# Fitting a minibinder around a leucine on a DUF952 protein

A leucine juts from the end of a helix on a DUF952 domain-containing protein from Xanthomonadales, offering a greasy knob for a partner to grip. The same helix carries a glutamate and an arginine, and a beta strand runs alongside. Our starting design, a helical minibinder of 68 residues, spans both helix and strand.

Target sequence: MITSSGPRPAHIFHFADATQWAEQRLCGEYAPPGWEREGFIHCATAEQIPGVAQRHLQGRTNLLRLTLAAADLGDCLRYDWSEASGDWYPHVYSPIPVSAVCAAEIFLPEQGSVA

Starting binder: MAKRKKISKEEREIREEIKRKLKKMSPKQRKEFFEWFFKQAQKEGGYFSQEEGLKLQKKYVKIFLKMQ

Backbone model:
């Protein structure tokens, strides 16, 4: 049985190092270092953020939550099953064009929220 | 608007200016700049549209270089 988290949301989120974002946006697109090894960039829906923050972001500083317009990602946006989390997660199979980024907000993982 | 946005000539010019100024910095200075810039951007309200973010980077890269 294939399941999903319901209708695909208009916005998804990526957690970026603020320095890397500020540097790469100067070139028009963004991808975290090493993304090529997997072939995609990890993202999350709004509902998935608390779990991502708890499992993967604790203790990290210098984070921005990038809000991405799903429509601007086209066929590069796919939802893939994560065995570890038991859910479908949005993955972006190319560098993220800066034009798809609606907002970049300081994120505080211990609070699970933006500043 | 769900359409891909075109990068304006003005935006390209601002990016190139910032890149030229960053090239004047060592890797250590760039790290220090971006850490310091992040704190300044937080004081500016935390919202970073593409144009707003670039203008802030342009403003603060000039200030940072003057402080060196």

Every structure here is a model, and whether an edit strengthens, weakens or maintains binding is decided by calculation, with nothing measured. Each variant is built on the current lead, the best design so far, and compared with it.

## The third helix and the N-terminal tail

Proline in place of Gln50, at the start of the binder's third helix, is predicted to bind far better. The glutamine hydrogen-bonds to the backbone of target Val98. Proline gives that up and nestles against target Val101 and Cys102, while keeping the position's backbone hydrogen bond to target Arg25. Its ring probably suits this nonpolar patch, and a helix's first turn accommodates proline well. This variant becomes the current lead.

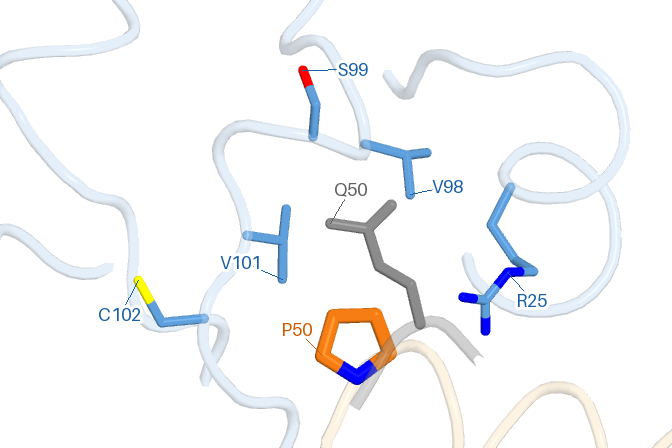
Proline in place of Gln50 near target Arg25, Val98, Val101 and Cys102, with the old side chain gray, the new one orange and target residues blue. These views use one predicted model apiece and draw its polar contacts as dashes; only those that persist from model to model count as bonds in the text.

Arginine in place of Lys5, in the binder's N-terminal tail, ranks better. The lysine lies against target Ser99 and makes a backbone hydrogen bond to it. Arginine retains only the packing, but binder Ile7 now reaches Ser99 too. With the charge unchanged, the gain may come from how the tail settles. The edit is carried forward.

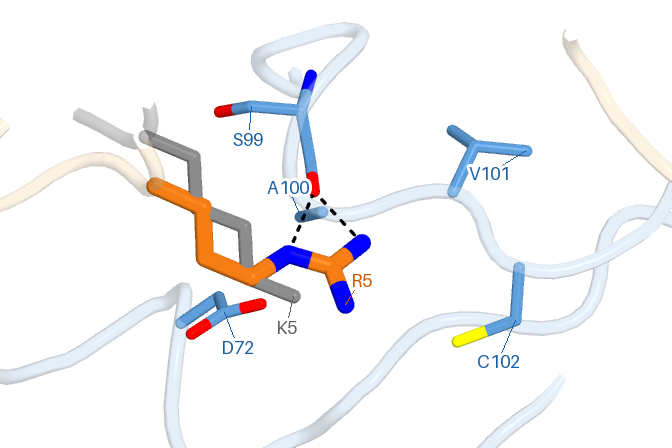
Arginine in place of Lys5, with target Asp72, Ser99 and Val101.

## The second helix and the chain's tip

Serine in place of Phe34, in the binder's second helix, is computed to be unfavorable. The phenyl ring covers Thr19, Ala22 and Glu23 on the target helix, whereas serine reaches only Thr19. Binder Pro50 also loses touch with target Val101. Serine seems too small to cover this surface, and the lead keeps its phenylalanine.

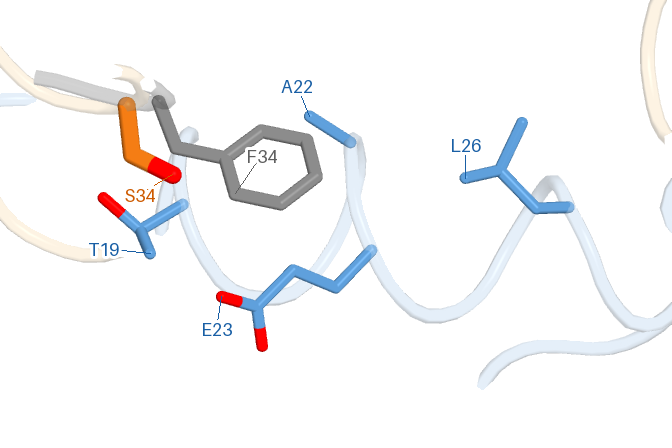
Serine in place of Phe34, with target Thr19, Ala22, Glu23 and Leu26.

Valine in place of Met1 is predicted to be harmless, though no improvement. Neither residue makes lasting contact with the target from the tip of the tail, so the current lead stands.

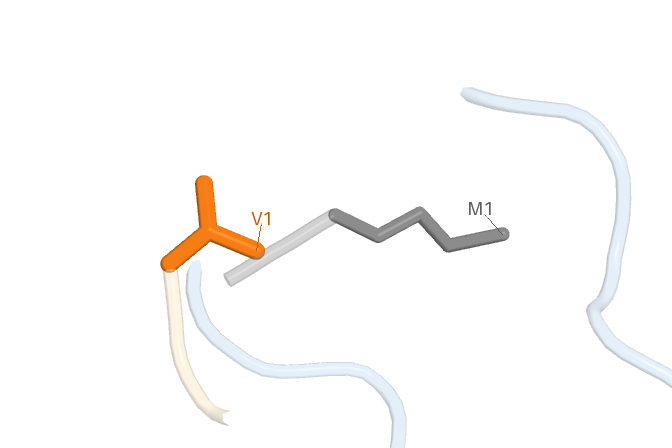
Valine in place of Met1, with the old binder laid onto the new pose and no target residue close enough to draw.

With histidine in place of Phe34, the design ranks far better. Like phenylalanine, histidine rests against target Thr19 and Glu23, but it also hydrogen-bonds to the glutamate, and binder Arg30 gains a salt bridge to that same residue. The likely advantage is a ring that both covers the surface, which serine cannot, and offers the carboxylate a polar partner.

Some packing is lost: target Ala22 no longer sits against position 34 or binder Gln57, and Pro50 slips off target Val101. The histidine variant takes over as the current lead.

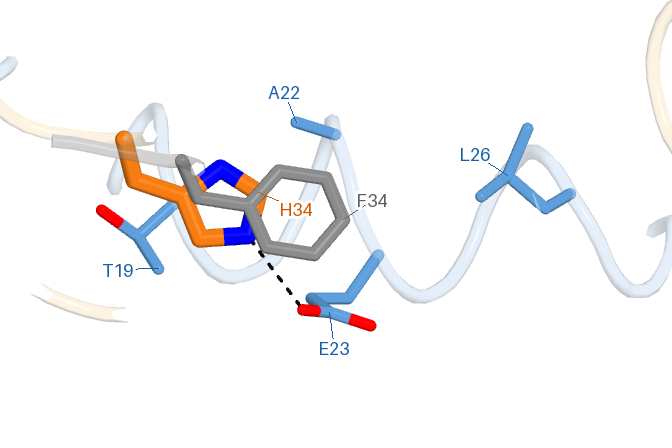
Histidine in place of Phe34, with target Thr19, Ala22, Glu23 and Leu26.

Valine in place of Arg30, a turn earlier on the second helix, is predicted to be very harmful. The arginine supplies the salt bridge to target Glu23, which a short, uncharged side chain cannot make. The variant has no reliable docked pose, so its contacts are unknown, but the charge pair looks important. Arg30 stays.

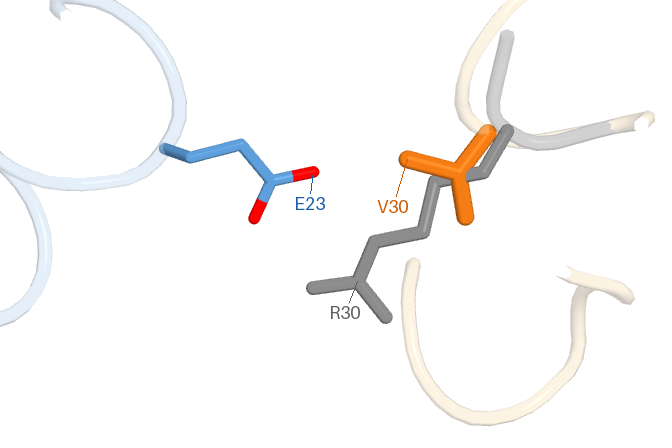
Valine in place of Arg30, laid onto the earlier design's pose beside target Glu23.

Valine in place of Met1, now on the lead carrying His34, ranks about the same as that lead. The position again has no persistent partner on the target, and methionine is retained.

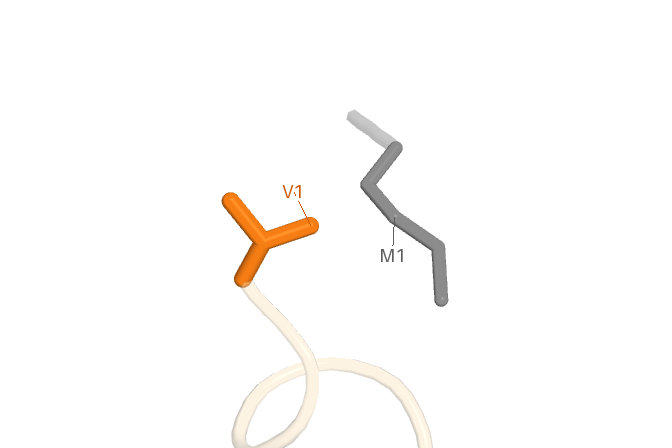
Valine in place of Met1, with the old binder laid onto the new pose and no target residue within drawing range.

## The first helix at Leu26

Valine in place of Arg15, in the binder's first helix, is computed to be strongly unfavorable. Both side chains touch target Leu26, the protruding leucine, so the local contact says little. Farther away, binder Arg30 and His34 lose their polar bonds to target Glu23, and binder Gln57 loses its hydrogen bond to the backbone of target Ala22. Arginine's length or charge may help seat the binder. The edit is dropped.

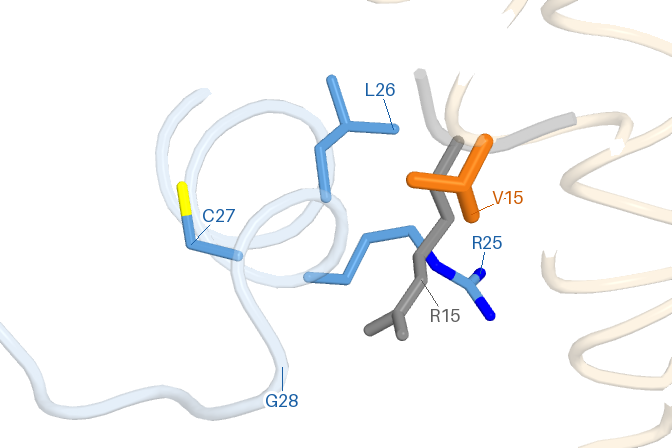
Valine in place of Arg15, with target Arg25, Leu26, Cys27 and Gly28.

## Along the target strand and its flanks

Valine in place of Phe48, in the loop between the binder's second and third helices, ranks far worse. Phe48 pairs backbone to backbone with Ala104 on the target strand, while the variant cannot be placed on the target with confidence. Valine has the same backbone groups, so that bond alone does not explain the result. Perhaps the large ring holds the loop in shape. Phe48 is kept.

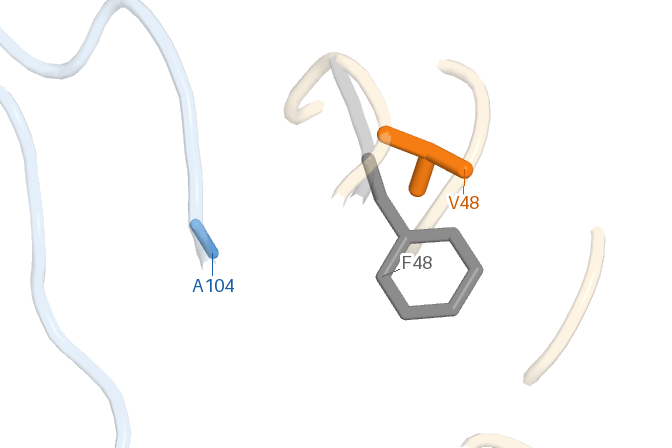
Valine in place of Phe48, laid onto the earlier design's pose beside target Ala104.

The variant with arginine in place of Phe38 is predicted to bind much worse. From the second helix, phenylalanine fits among target Ala18, Asn62 and Ile106, where the target's helix and strands meet. With arginine, no dependable binding pose emerges. A flexible, charged side chain is probably ill suited to this largely nonpolar spot, and the lead is unchanged.

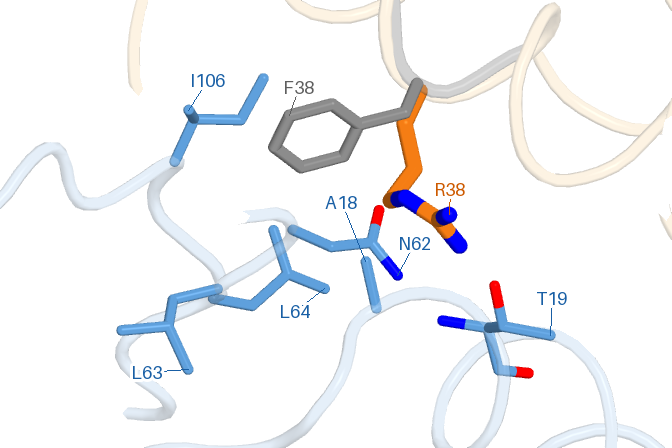
Arginine in place of Phe38, laid onto the earlier design's pose among target Ala18, Asn62, Leu64 and Ile106.

Asparagine in place of Arg5, back in the tail, is predicted to be very harmful. In the current lead, this arginine hydrogen-bonds to the backbone of target Val98. The asparagine variant's placement is too uncertain to read contacts from. Since lysine is workable here and arginine ranks better, the position appears to favor a long, positive side chain. Arg5 remains.

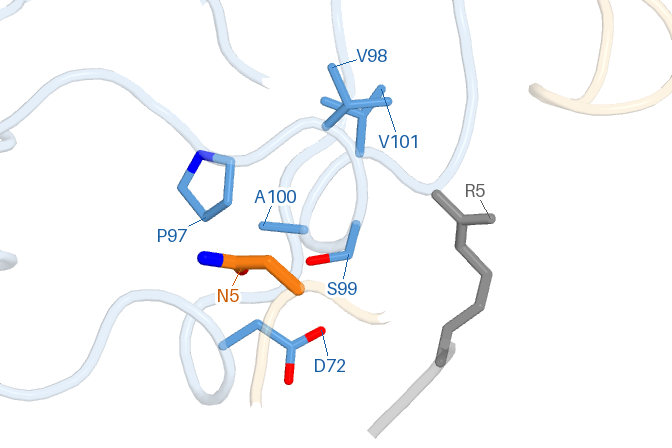
Asparagine in place of Arg5, laid onto the earlier design's pose near target Asp72, Val98 and Ser99.

Valine in place of Gln42, late in the second helix, ranks much worse. Valine lies against target Ile106 just as glutamine does, yet the distant salt bridge between binder Arg30 and target Glu23 disappears. Branching close to the backbone makes valine a poor helix former, which could disturb the helix carrying both positions. The lead keeps glutamine.

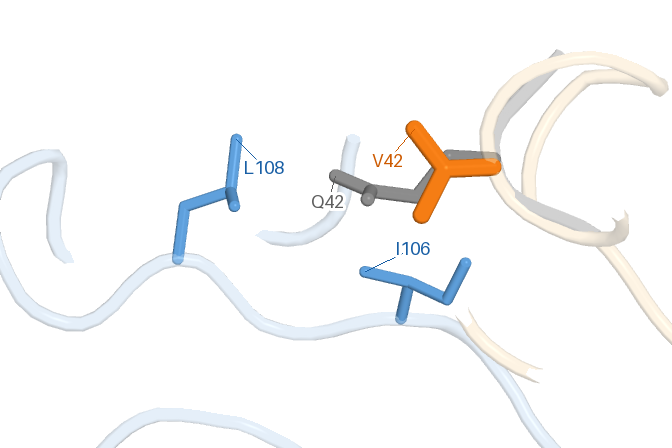
Valine in place of Gln42, with target Ile106 and Leu108.

Asparagine in place of Phe48 is computed to be highly unfavorable. No trustworthy pose is found, so the fate of the backbone pairing with target Ala104 is unclear. A polar substitute thus fares poorly where a nonpolar one did too, suggesting that the loop depends on phenylalanine's bulk or aromatic shape. This edit is also discarded.

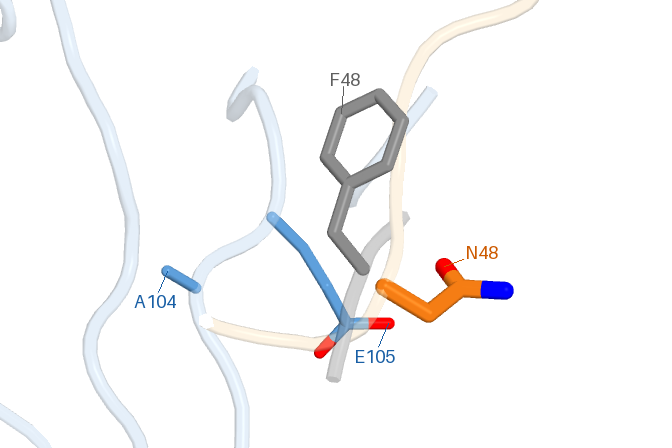
Asparagine in place of Phe48, with target Ala104 and Glu105.

## Around Asp72 and Leu26

Asparagine in place of Arg4, in the tail, is predicted to bind far worse. The arginine lies against target Asp72, which asparagine only grazes. No salt bridge is seen in the lead, but reach and general attraction to the acidic side chain may both matter. The lead retains Arg4.

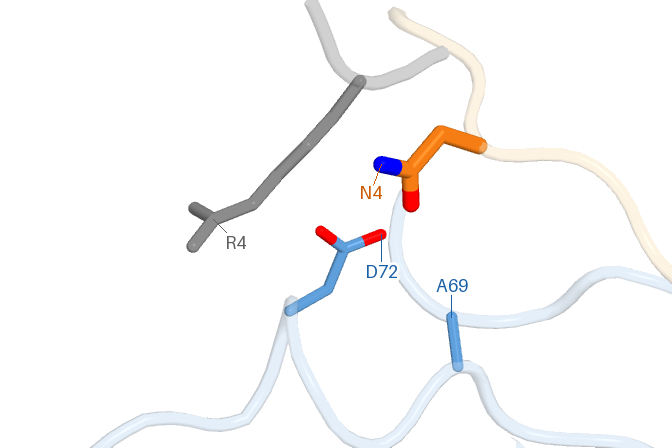
Asparagine in place of Arg4, with the old binder laid onto the new pose near target Ala69 and Asp72.

Phenylalanine in place of Leu22, in the first helix, ranks far worse. The binder's leucine just brushes target Glu23 and Leu26, while phenylalanine presses against both. The added contact does not explain the decline, though the ring might crowd the glutamate or strain the binder's own core. Leu22 stays.

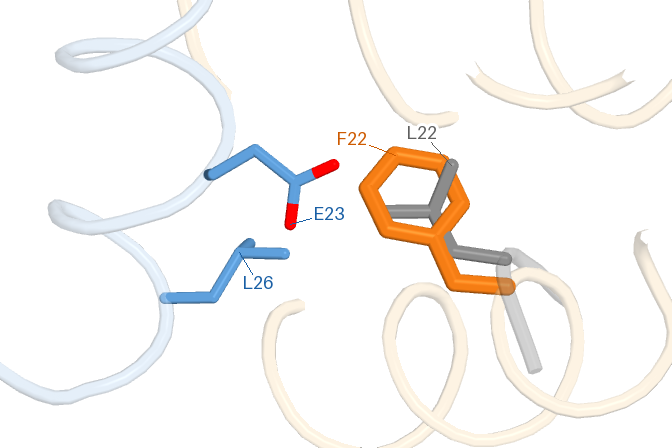
Phenylalanine in place of Leu22, with target Glu23 and Leu26.

Glutamine in place of Arg15 is computed to be strongly unfavorable. It preserves the packing against target Leu26 and adds a hydrogen bond to the backbone of target Arg25, so the contacts do not account for the outcome. Glutamine and valine are both shorter than arginine and uncharged, which points tentatively to length or charge. The edit is not adopted.

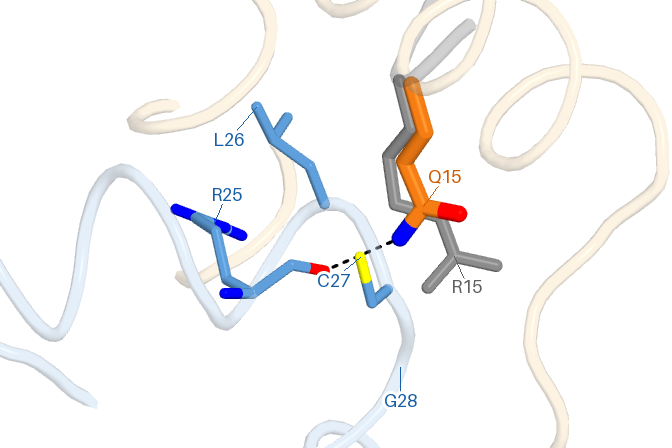
Glutamine in place of Arg15, with target Arg25, Leu26, Cys27 and Gly28.

## The whole interface

The best design combines proline in place of Gln50, arginine in place of Lys5 and histidine in place of Phe34. It ranks far better than the start, and its interface is predicted with confidence.

Final binder: MAKRRKISKEEREIREEIKRKLKKMSPKQRKEFHEWFFKQAQKEGGYFSPEEGLKLQKKYVKIFLKMQ

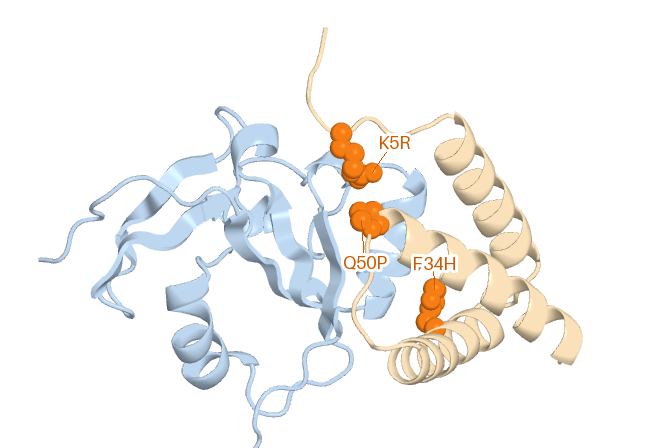
The final complex, with the target pale blue, the binder pale orange and the side chains that differ from the start as orange spheres.

On the target helix, the predictions favor surrounding Leu26 with the binder's Arg15, Ile18 and Lys19, and meeting Glu23 with a positive charge at binder position 30 and a hydrogen-bonding ring at 34. Binder Leu54 rests against target Arg25, and Gln57 bonds to the backbone of target Ala22.

Along the target strand, they favor a compact proline at binder position 50 beside Cys102, with an aromatic ring at 38 and glutamine at 42 against Ile106. The binder's loop pairs its backbone with target Ile106 through Gly46 and with Ala104 through Phe48, whose ring seems necessary too. In the tail, arginines at 4 and 5 suit target Asp72 and the backbone of Val98, while position 1 accepts methionine or valine.

The predictions argue against shorter, neutral replacements for the binder's arginines at 4, 5, 15 and 30, small residues at 34 or 48, a positive charge at 38, valine at 42 and a bulky ring at 22. An extra contact is not enough by itself: this target appears to want side chains that fit their own patch while leaving the rest of the binder well seated.